The target is a DUF2848 domain-containing protein from Pseudonocardiaceae, and the binder is a 77-residue minibinder with three helices.

Target sequence: MTLTFTVAGTGEQLTLADFDLVIAGYTGRDEASVKKHIDELAAIGVAPPESVPAFYPVDSALATQAAAVEVEGTNTSGEVEPVLIRAGGKLYLTVGSDHTDRDVERESVAKSKAACVKPLGTTVVPADGIDWDAVAAASTVDGAAYQRGFLSALRVPTDVLGRYQGPAERDLVIFCGTLPLLDGEFVAGARWTLSLALPDGVELTHAYTVS

Starting binder: QHFDPTPEIRKDFRREFRKYLRLYYAEDGLPPPEKRDPDDDGTLITFKELLAKMSKRYGKDLALYVLKPYMLAFFVN

The two are predicted to dock like this:
């Protein structure tokens, strides 16, 4: 699978052909709060992760920039996420969705990360100098607001990457976690939009349909 | 564990879960979510209280069945 991006503002092209794909989890900003909620999850039968943040390497073929994707499950939903792209010693930001099969997730978090494609946008910005707390993230499903908030709720994406122990020489696509759902309920809808709005006015977007 | 909660039961879980979310948001310094249910009295509950209340209302197995995906969605990402 080859991913091609355009750098906002310059028009420069970035291509990744041989890369690792990693999904980070447990990326809430306040580490003490994350550990408290790990205990709450354990009380309902969810084993704690080996690390915080947790890192879930998956088949890089799951990454897709296609506008239409296929999934096998019927109870699937997206998650808007900041995605870091490490290529050629440089770091970029784009928007993506940790699209997840919610039936598989009941049984295994790790298996759920591998159960669906991971949609990505086609536009990147250099990741240096971003005021992360001022980046707004949002998603819609079938035209309705699904997530909306600021990345101040999450561990800084470059800090998430700094905790990742995988091979540093490899090109990398890493999904850095998502915001809470506005209505607190999954929607198994078909038409998804994703956005990251940077404080300088750049907006990274992607839209995809699920069948 | 093959449960099929009615829409009315799902709505009750969502209402009570949002009371826990309001406490969670406050503890993490996040803006509180807007009220969405006019019957919501604005009270805050801990996760322990949420689990106990929903277990008393519907039984522990149904409460765990419904609460697990909500907790995973909010905390695992």
């Amino acid at each position: 699978m080859t991913l091609t991006f355009t750098v906002a503002g310059t028009g420069e092209q970035l291509t990744l052909a041989d890369f690792d794909l990693v999904i980070a989890g447990y990326t809430g900003r306040d580490e003490a709060s994350v550990k408290k909620h790990i205990d709450e999850l354990a009380a309902i039968g969810v084993a704690p992760p080996e690390s915080v943040p947790a890192f879930y390497p998956v088949d890089s073929a799951l990454a897709t920039q296609a506008a239409a994707v296929e999934v096998e499950g019927t109870n699937t939903s997206g998650e808007v996420e900041p995605v870091l792209i490490r290529a050629g010693g440089k770091l970029y930001l784009t928007v993506g969705s940790d699209h997840t099969d919610r039936d598989v997730e009941r049984e295994s978090v790790a298996k759920s990360k591998a159960a669906c494609v991971k949609p990505l946008g086609t536009t990147v910005v250099p990741a240096d100098g971003i005021d992360w707390d001022a980046v707004a993230a949002a998603s819609t499903v079938d035209g309705a607001a699904y997530q909306r908030g600021f990345l101040s709720a999450l561990r800084v994406p470059t800090d998430v990457l700094g905790r990742y122990q995988g091979p540093a020489e490899r090109d990398l696509v890493i999904f850095c976690g998502t915001l809470p759902l506005l209505d607190g309920e999954f929607v198994a809808g078909a038409r998804w939009t994703l956005s990251l709005a940077l404080p300088d006015g750049v907006e990274l977007t992607h839209a995809y349909t699920v069948s | 564990q093959h449960f099929d909660p009615t829409p009315e039961i799902r709505k009750d879980f969502r209402r009570e879960f949002r009371k826990y979310l309001r406490l969670y948001y406050a503890e993490d310094g996040l803006p509180p979510p807007e009220k969405r249910d006019p019957d919501d009295d604005g009270t805050l509950i801990t996760f322990k209280e949420l689990l106990a209340k929903m277990s008393k209302r519907y039984g522990k197995d149904l409460a765990l069945y419904v609460l697990k995906p909500y907790m995973l969605a909010f905390f695992v990402n």

One side of the target site was a helix carrying His37, Glu40, Leu41 and Ile44. The site also took in Tyr26, Arg106 and a loop running from Gly177 to Phe186. The binder met this surface mainly through its third helix and tail. All structures here were modeled, so every effect on binding is a prediction and not a measurement.

The first candidate carried L30V, at a binder loop leucine that rested against the target's Ala153. Computed binding was essentially unchanged, and the starting design remained the running best. The shorter valine only grazed target Pro180, suggesting that the Ala153 contact mattered little.

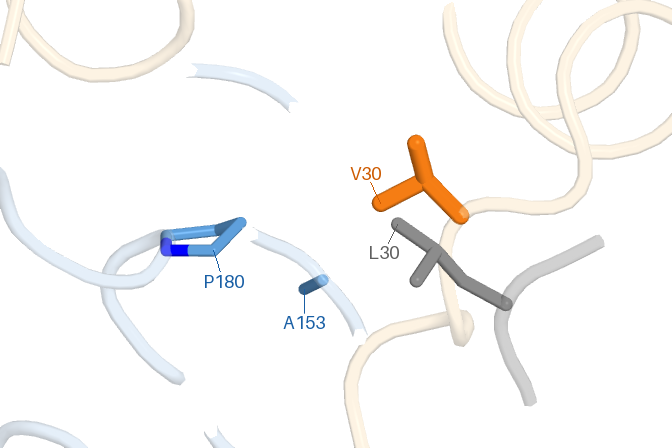
L30V near target Ala153 and Pro180, with the old side chain in gray, the new one in orange and target residues in blue. Dashes in these pictures mark polar contacts in a single prediction; the text counts only contacts that most of the models share.

Next came F47M with Y65M. The binder's Phe47, in helix 2, lay against target Glu40 and Ile44, while its Tyr65, in helix 3, touched target Arg106 and hydrogen-bonded to it through the binder backbone. The pair underperformed in silico and was dropped. Met47 kept both neighbors, but Met65 made no lasting contact. Losing the hold on Arg106 may explain this, though neither mutation was tested alone.

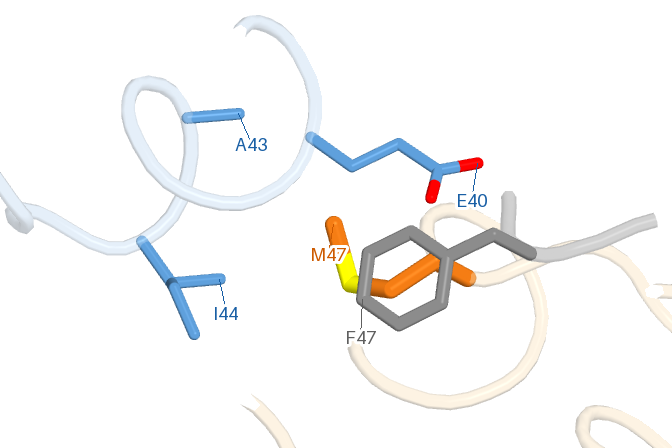
F47M beside target Glu40, Ala43 and Ile44.

D4E and V76A altered opposite ends of the binder. Asp4 had no steady partner, whereas Val76 touched target Tyr26 and Val109 and shared a backbone hydrogen bond with Tyr26. The candidate was level with the running best in silico and was not kept. Glu4 stayed unengaged and Ala76 only skimmed the target. A new hydrogen bond from binder Asn77 to target Glu79 may have offset the losses.

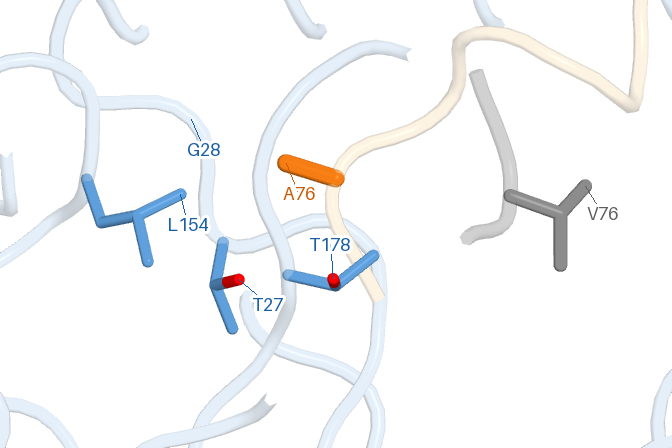
V76A near target Thr27, Gly28, Leu154 and Thr178, with the old binder laid onto the new pose.

D28I replaced a binder aspartate that hydrogen-bonded to target Ser33 near the like-charged Asp30, and P69D replaced a proline lying against target Arg106 and Phe186. Computed binding held steady, so neither was carried forward. Ile28 touched Asp30 and Asp69 formed a salt bridge with Arg106, but binder Asn77 lost hydrogen bonds, perhaps canceling any gain.

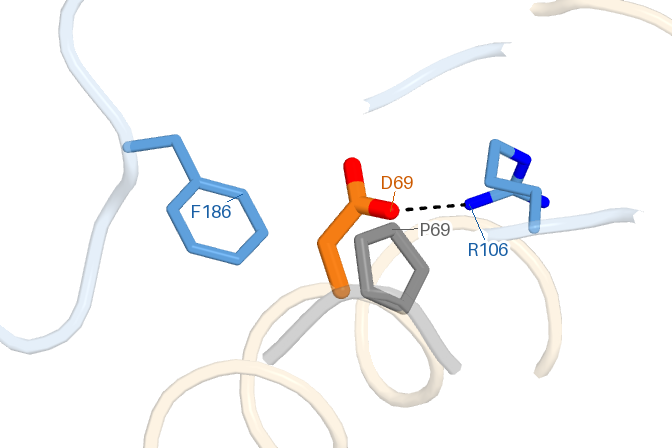
P69D with target Arg106 and Phe186.

F74N changed a helix 3 phenylalanine that contacted Pro180, Leu181 and Gly184 in the target loop. The mutation was predicted to stabilize the complex, and this candidate became the running best. Asn74 hydrogen-bonded to the backbone of Gly184, and binder Leu72 gained contact with target Phe186. Glycine leaves its backbone accessible, so a small amide probably suited this spot better than an aromatic ring.

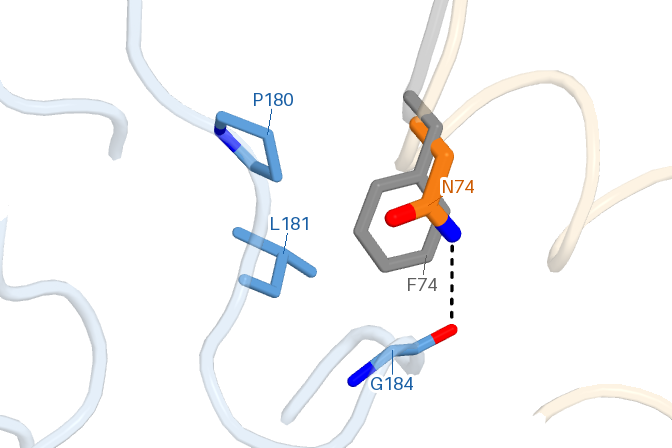
F74N beside target Pro180, Leu181 and Gly184.

On that background, L30Y put a larger residue in place of the binder leucine touching target Ala153. It made no clear difference to computed binding and was set aside. Tyr30 only brushed target Arg29 and Ala153. With valine and tyrosine both tolerated, this position looked peripheral.

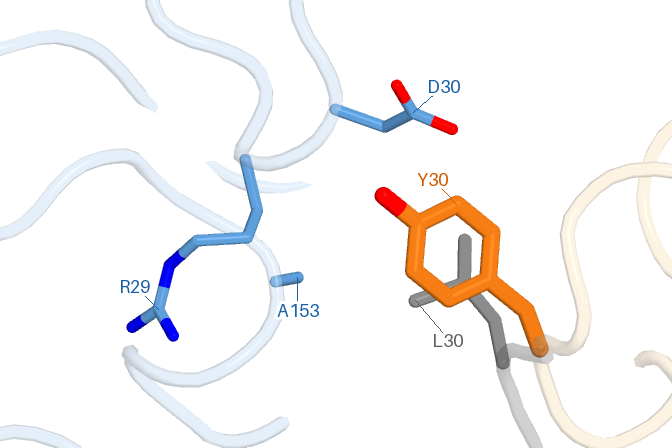
L30Y near target Arg29, Asp30 and Ala153.

Y24V shortened a helix 1 side chain that leaned on target His37. Computed binding went up, and the mutation joined F74N in the running best. Val24 still touched His37, while binder Arg18 lost its hold on target Asp183. A compact side chain may have fitted more easily, but the contacts did not explain the gain.

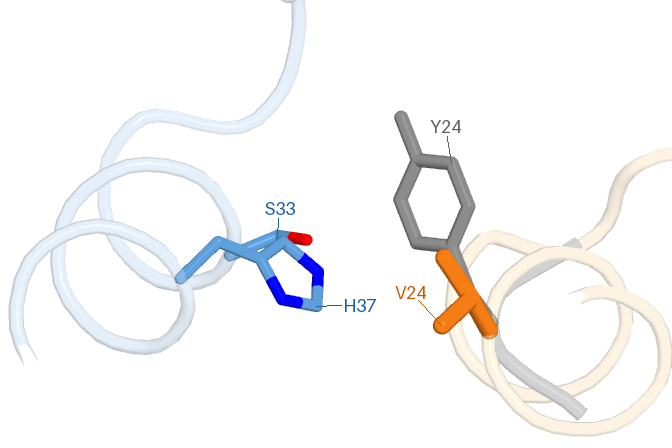
Y24V with target Ser33 and His37.

Another candidate combined D28L, at the binder aspartate near target Asp30 and Ser33, with F47D, at the phenylalanine covering target Glu40 and Ile44. It was predicted to destabilize the complex severely and was discarded. Leu28 scarcely reached target Pro180, and Asp47 lost Ile44 while placing a negative charge beside Glu40. Repulsion and lost hydrophobic contact were plausible causes, although D28L may have contributed.

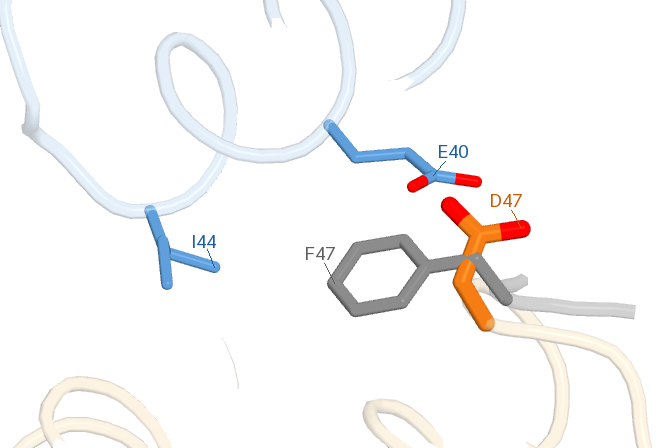
F47D beside target Glu40 and Ile44.

Y20R and F47R introduced positive charges to the same area. Binder Tyr20 had hydrogen-bonded to target His37 and Glu40, and binder Phe47 had touched Glu40 and Ile44. Computed binding went down sharply, leaving the running best in place. Arg20 made a salt bridge with Glu40 but no bond to His37, and Arg47 lost Ile44. Charge pairing apparently could not replace what the aromatic residues had supplied.

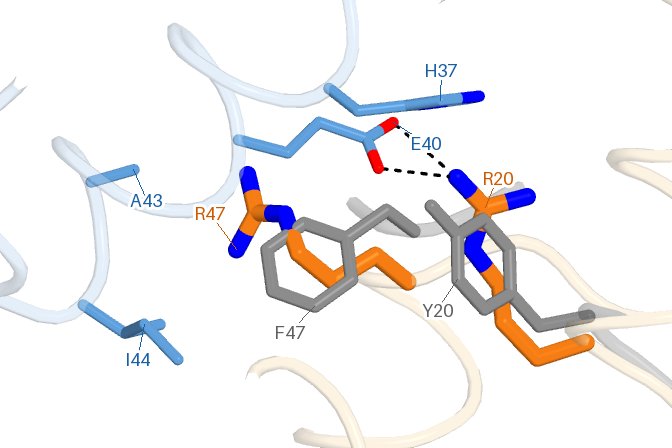
F47R and Y20R with target His37, Glu40, Ala43 and Ile44.

L67K changed a helix 3 leucine that made only glancing contact with target Ile44. This candidate underperformed by a wide margin in silico and was dropped. Its placement on the target was too uncertain for new contacts to be read. Leu67 may have supported the binder's own fold, a role that a charged lysine would fill poorly.

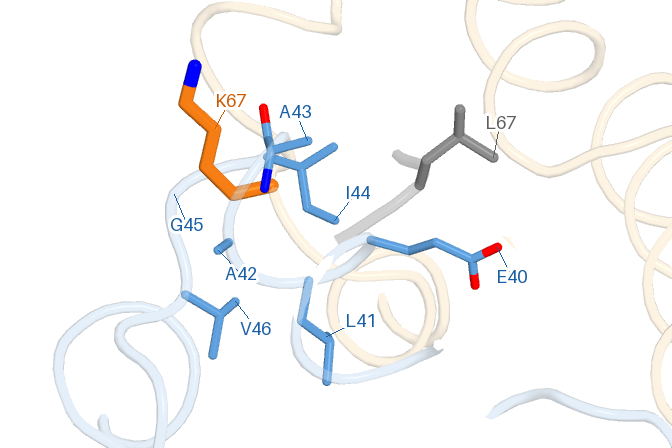
L67K laid onto the earlier design's pose, near target residues Glu40 through Val46.

V24L and L51F enlarged two binder side chains: Val24, against target His37, and Leu51, at the edge of target Ile44. Together they were predicted to destabilize the complex greatly, and neither was kept. Leu24 still met His37, Phe51 had no stable contact, and binder Tyr20 no longer rested on target Glu40. Crowding was possible, but the contacts gave little account of so large a loss.

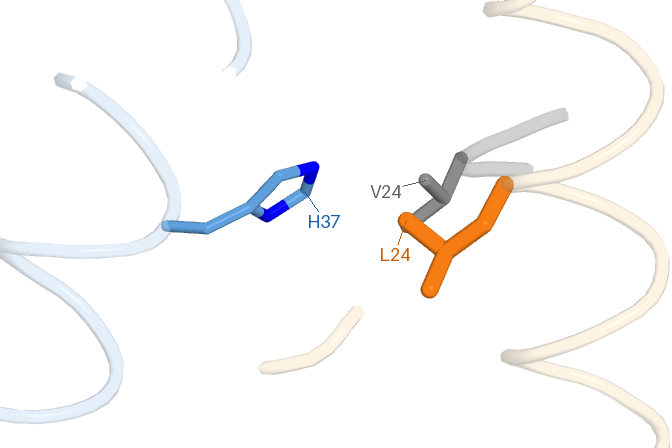
V24L beside target His37.

R18Q removed the charge from a helix 1 arginine that by then only skirted target Leu182 and Asp183. Computed binding stayed about the same, and the running best stood. Gln18 was just as loosely engaged, while binder Arg36 formed a salt bridge with Asp183, possibly compensating.

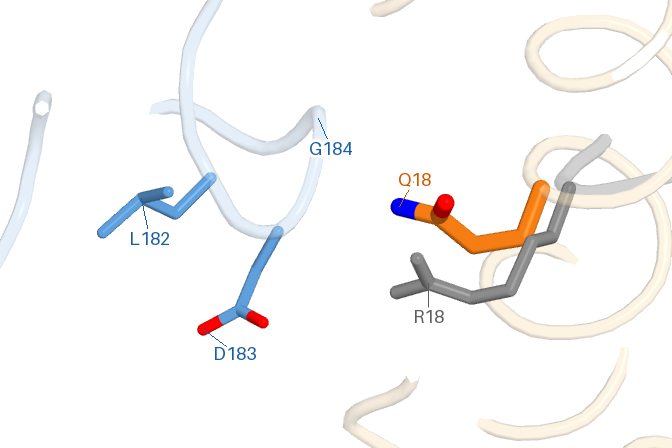
R18Q near target Leu182, Asp183 and Gly184.

F75T replaced the helix 3 ring that lay against target His37. Computed binding went down, so Phe75 stayed. Thr75 touched target His37 and Leu41, but hydrogen bonds from binder Tyr20 to His37 and from binder Tyr70 to target Glu185 disappeared. The large ring may have helped to organize its surroundings.

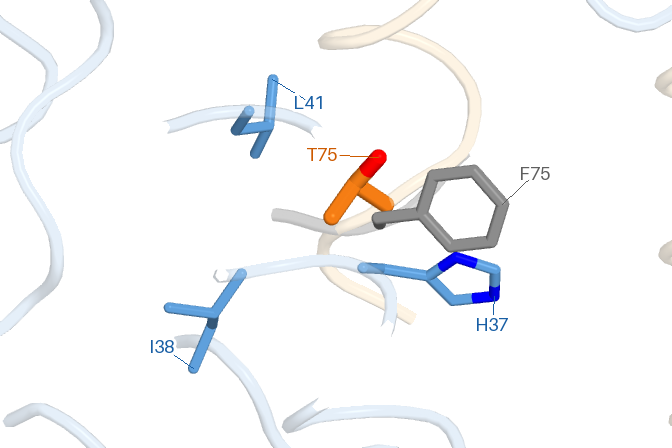
F75T with target His37, Ile38 and Leu41.

R18A, at the loosely engaged binder arginine, came with K68R. Binder Lys68 had touched target Ile44, Val46 and Arg106 and hydrogen-bonded to the Arg106 backbone. The pair was predicted to leave stability much as it was and was not adopted. Ala18 had no regular partner, and Arg68 bonded to the Ile44 backbone instead, perhaps an even trade.

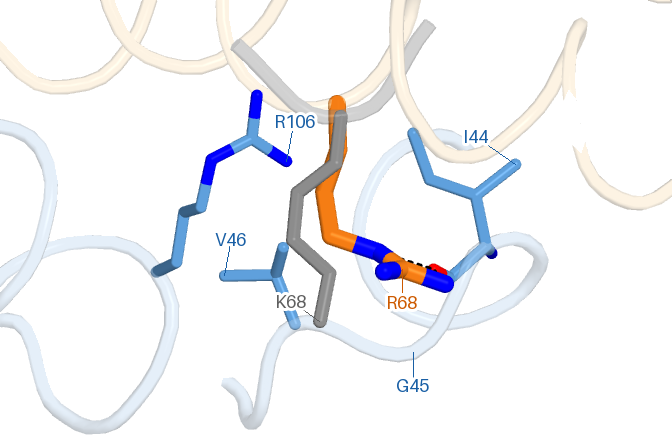
K68R among target Ile44, Gly45, Val46 and Arg106.

K35L removed a binder loop lysine that formed a salt bridge with target Asp183, while A73L enlarged a helix 3 alanine facing target Phe186. The candidate heavily underperformed in silico and was rejected. Leu35 lost contact, and Leu73 reached target Glu79, Leu181 and Phe186, but the binder shifted and its Tyr20 lost target His37 and Glu40. Bulk at position 73 may have pushed the binder out of place.

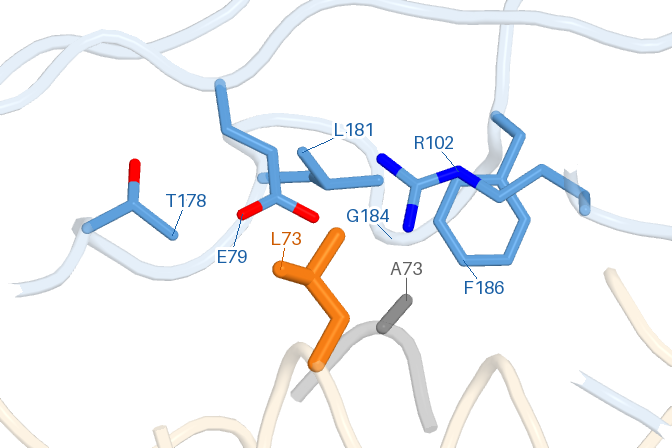
A73L with target Glu79, Leu181, Phe186 and nearby residues.

L64Y put an aromatic ring where a helix 3 leucine met target Ile44. No real change in computed binding followed, and the mutation was left behind. Tyr64 kept that contact, while binder Leu51 gained contact with Ile44 and binder Lys68 lost it. The packing seemed to have been merely redistributed.

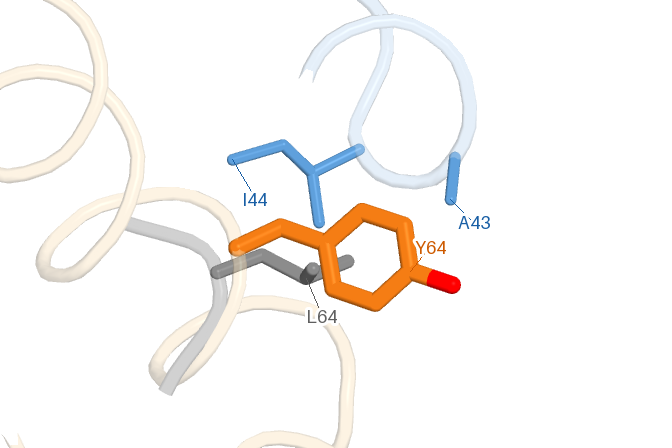
L64Y beside target Ala43 and Ile44.

K35E reversed the charge of the binder lysine paired with target Asp183. It roughly matched the running best in silico without replacing it. Glu35 made no persistent contact, so the salt bridge appeared dispensable. This pointed to A73L as the likelier cause of the loss when it accompanied K35L.

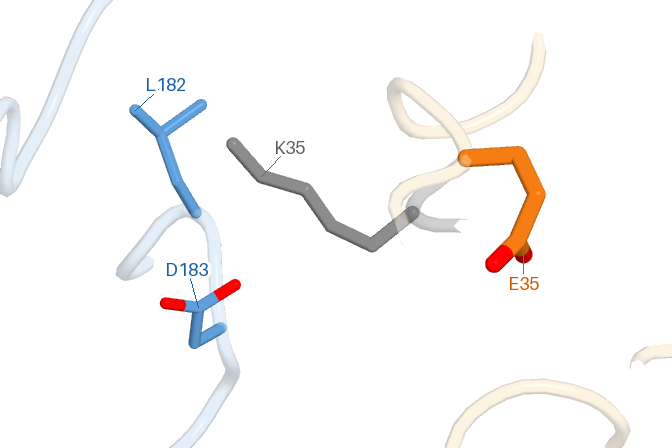
K35E near target Leu182 and Asp183.

E34F changed a binder loop glutamate with no steady partner, and L64I changed the leucine against target Ile44. This candidate outperformed the running best in silico and took its place. Phe34 lightly touched target Leu182, and binder Pro33 settled against the same residue. Ile64 kept Ile44, now joined by binder Leu51. Closer hydrophobic packing at either patch could explain the gain, so neither mutation could be credited alone.

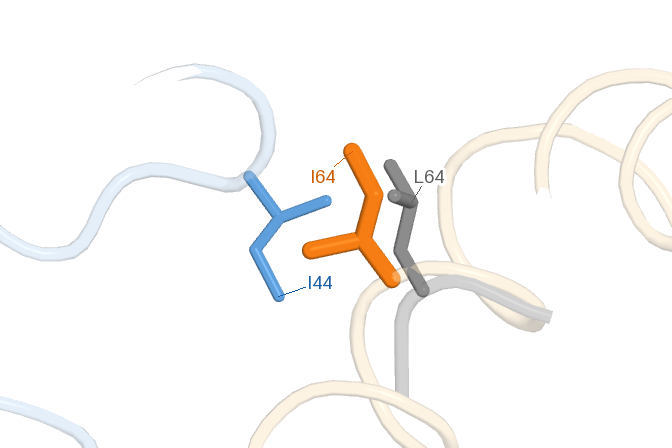
L64I beside target Ile44.

The best design overall carried Y24V, E34F, L64I and F74N. It far outperformed the starting binder in silico, and its interface was modeled with confidence.

Final binder: QHFDPTPEIRKDFRREFRKYLRLVYAEDGLPPPFKRDPDDDGTLITFKELLAKMSKRYGKDLAIYVLKPYMLANFVN

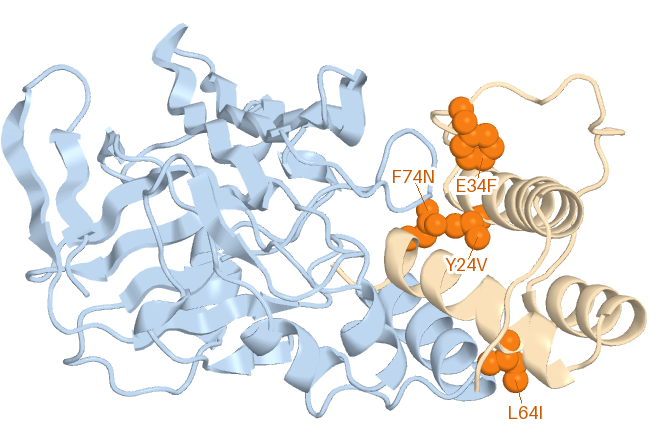
The whole final complex, with the target in pale blue, the binder in pale orange and the side chains that differ from the start as orange spheres.

Taken together, the predictions favored a binder that surrounds target Ile44 with hydrophobic side chains, here Phe47, Leu51, Ile64 and Met71. Around target His37 and Glu40, they favored a hydrogen-bonding tyrosine at binder position 20, a compact valine at 24 and a phenylalanine at 75. Against the target loop, they preferred a small alanine at binder position 73 and an asparagine at 74 that can bond to the backbone of target Gly184. Binder Tyr65, Lys68 and Pro69 covered target Arg106, although candidates with replacements at 68 or 69 held their ground.

Binder positions 18, 30 and 35 tolerated change, and adding a salt bridge did not reliably raise computed binding. The predictions argued against lysine at binder position 67 and threonine at 75. With less certainty, because these mutations came in pairs, they also argued against either charge at 47, replacing the tyrosines at 20 and 65, and extra bulk at 24, 51 or 73.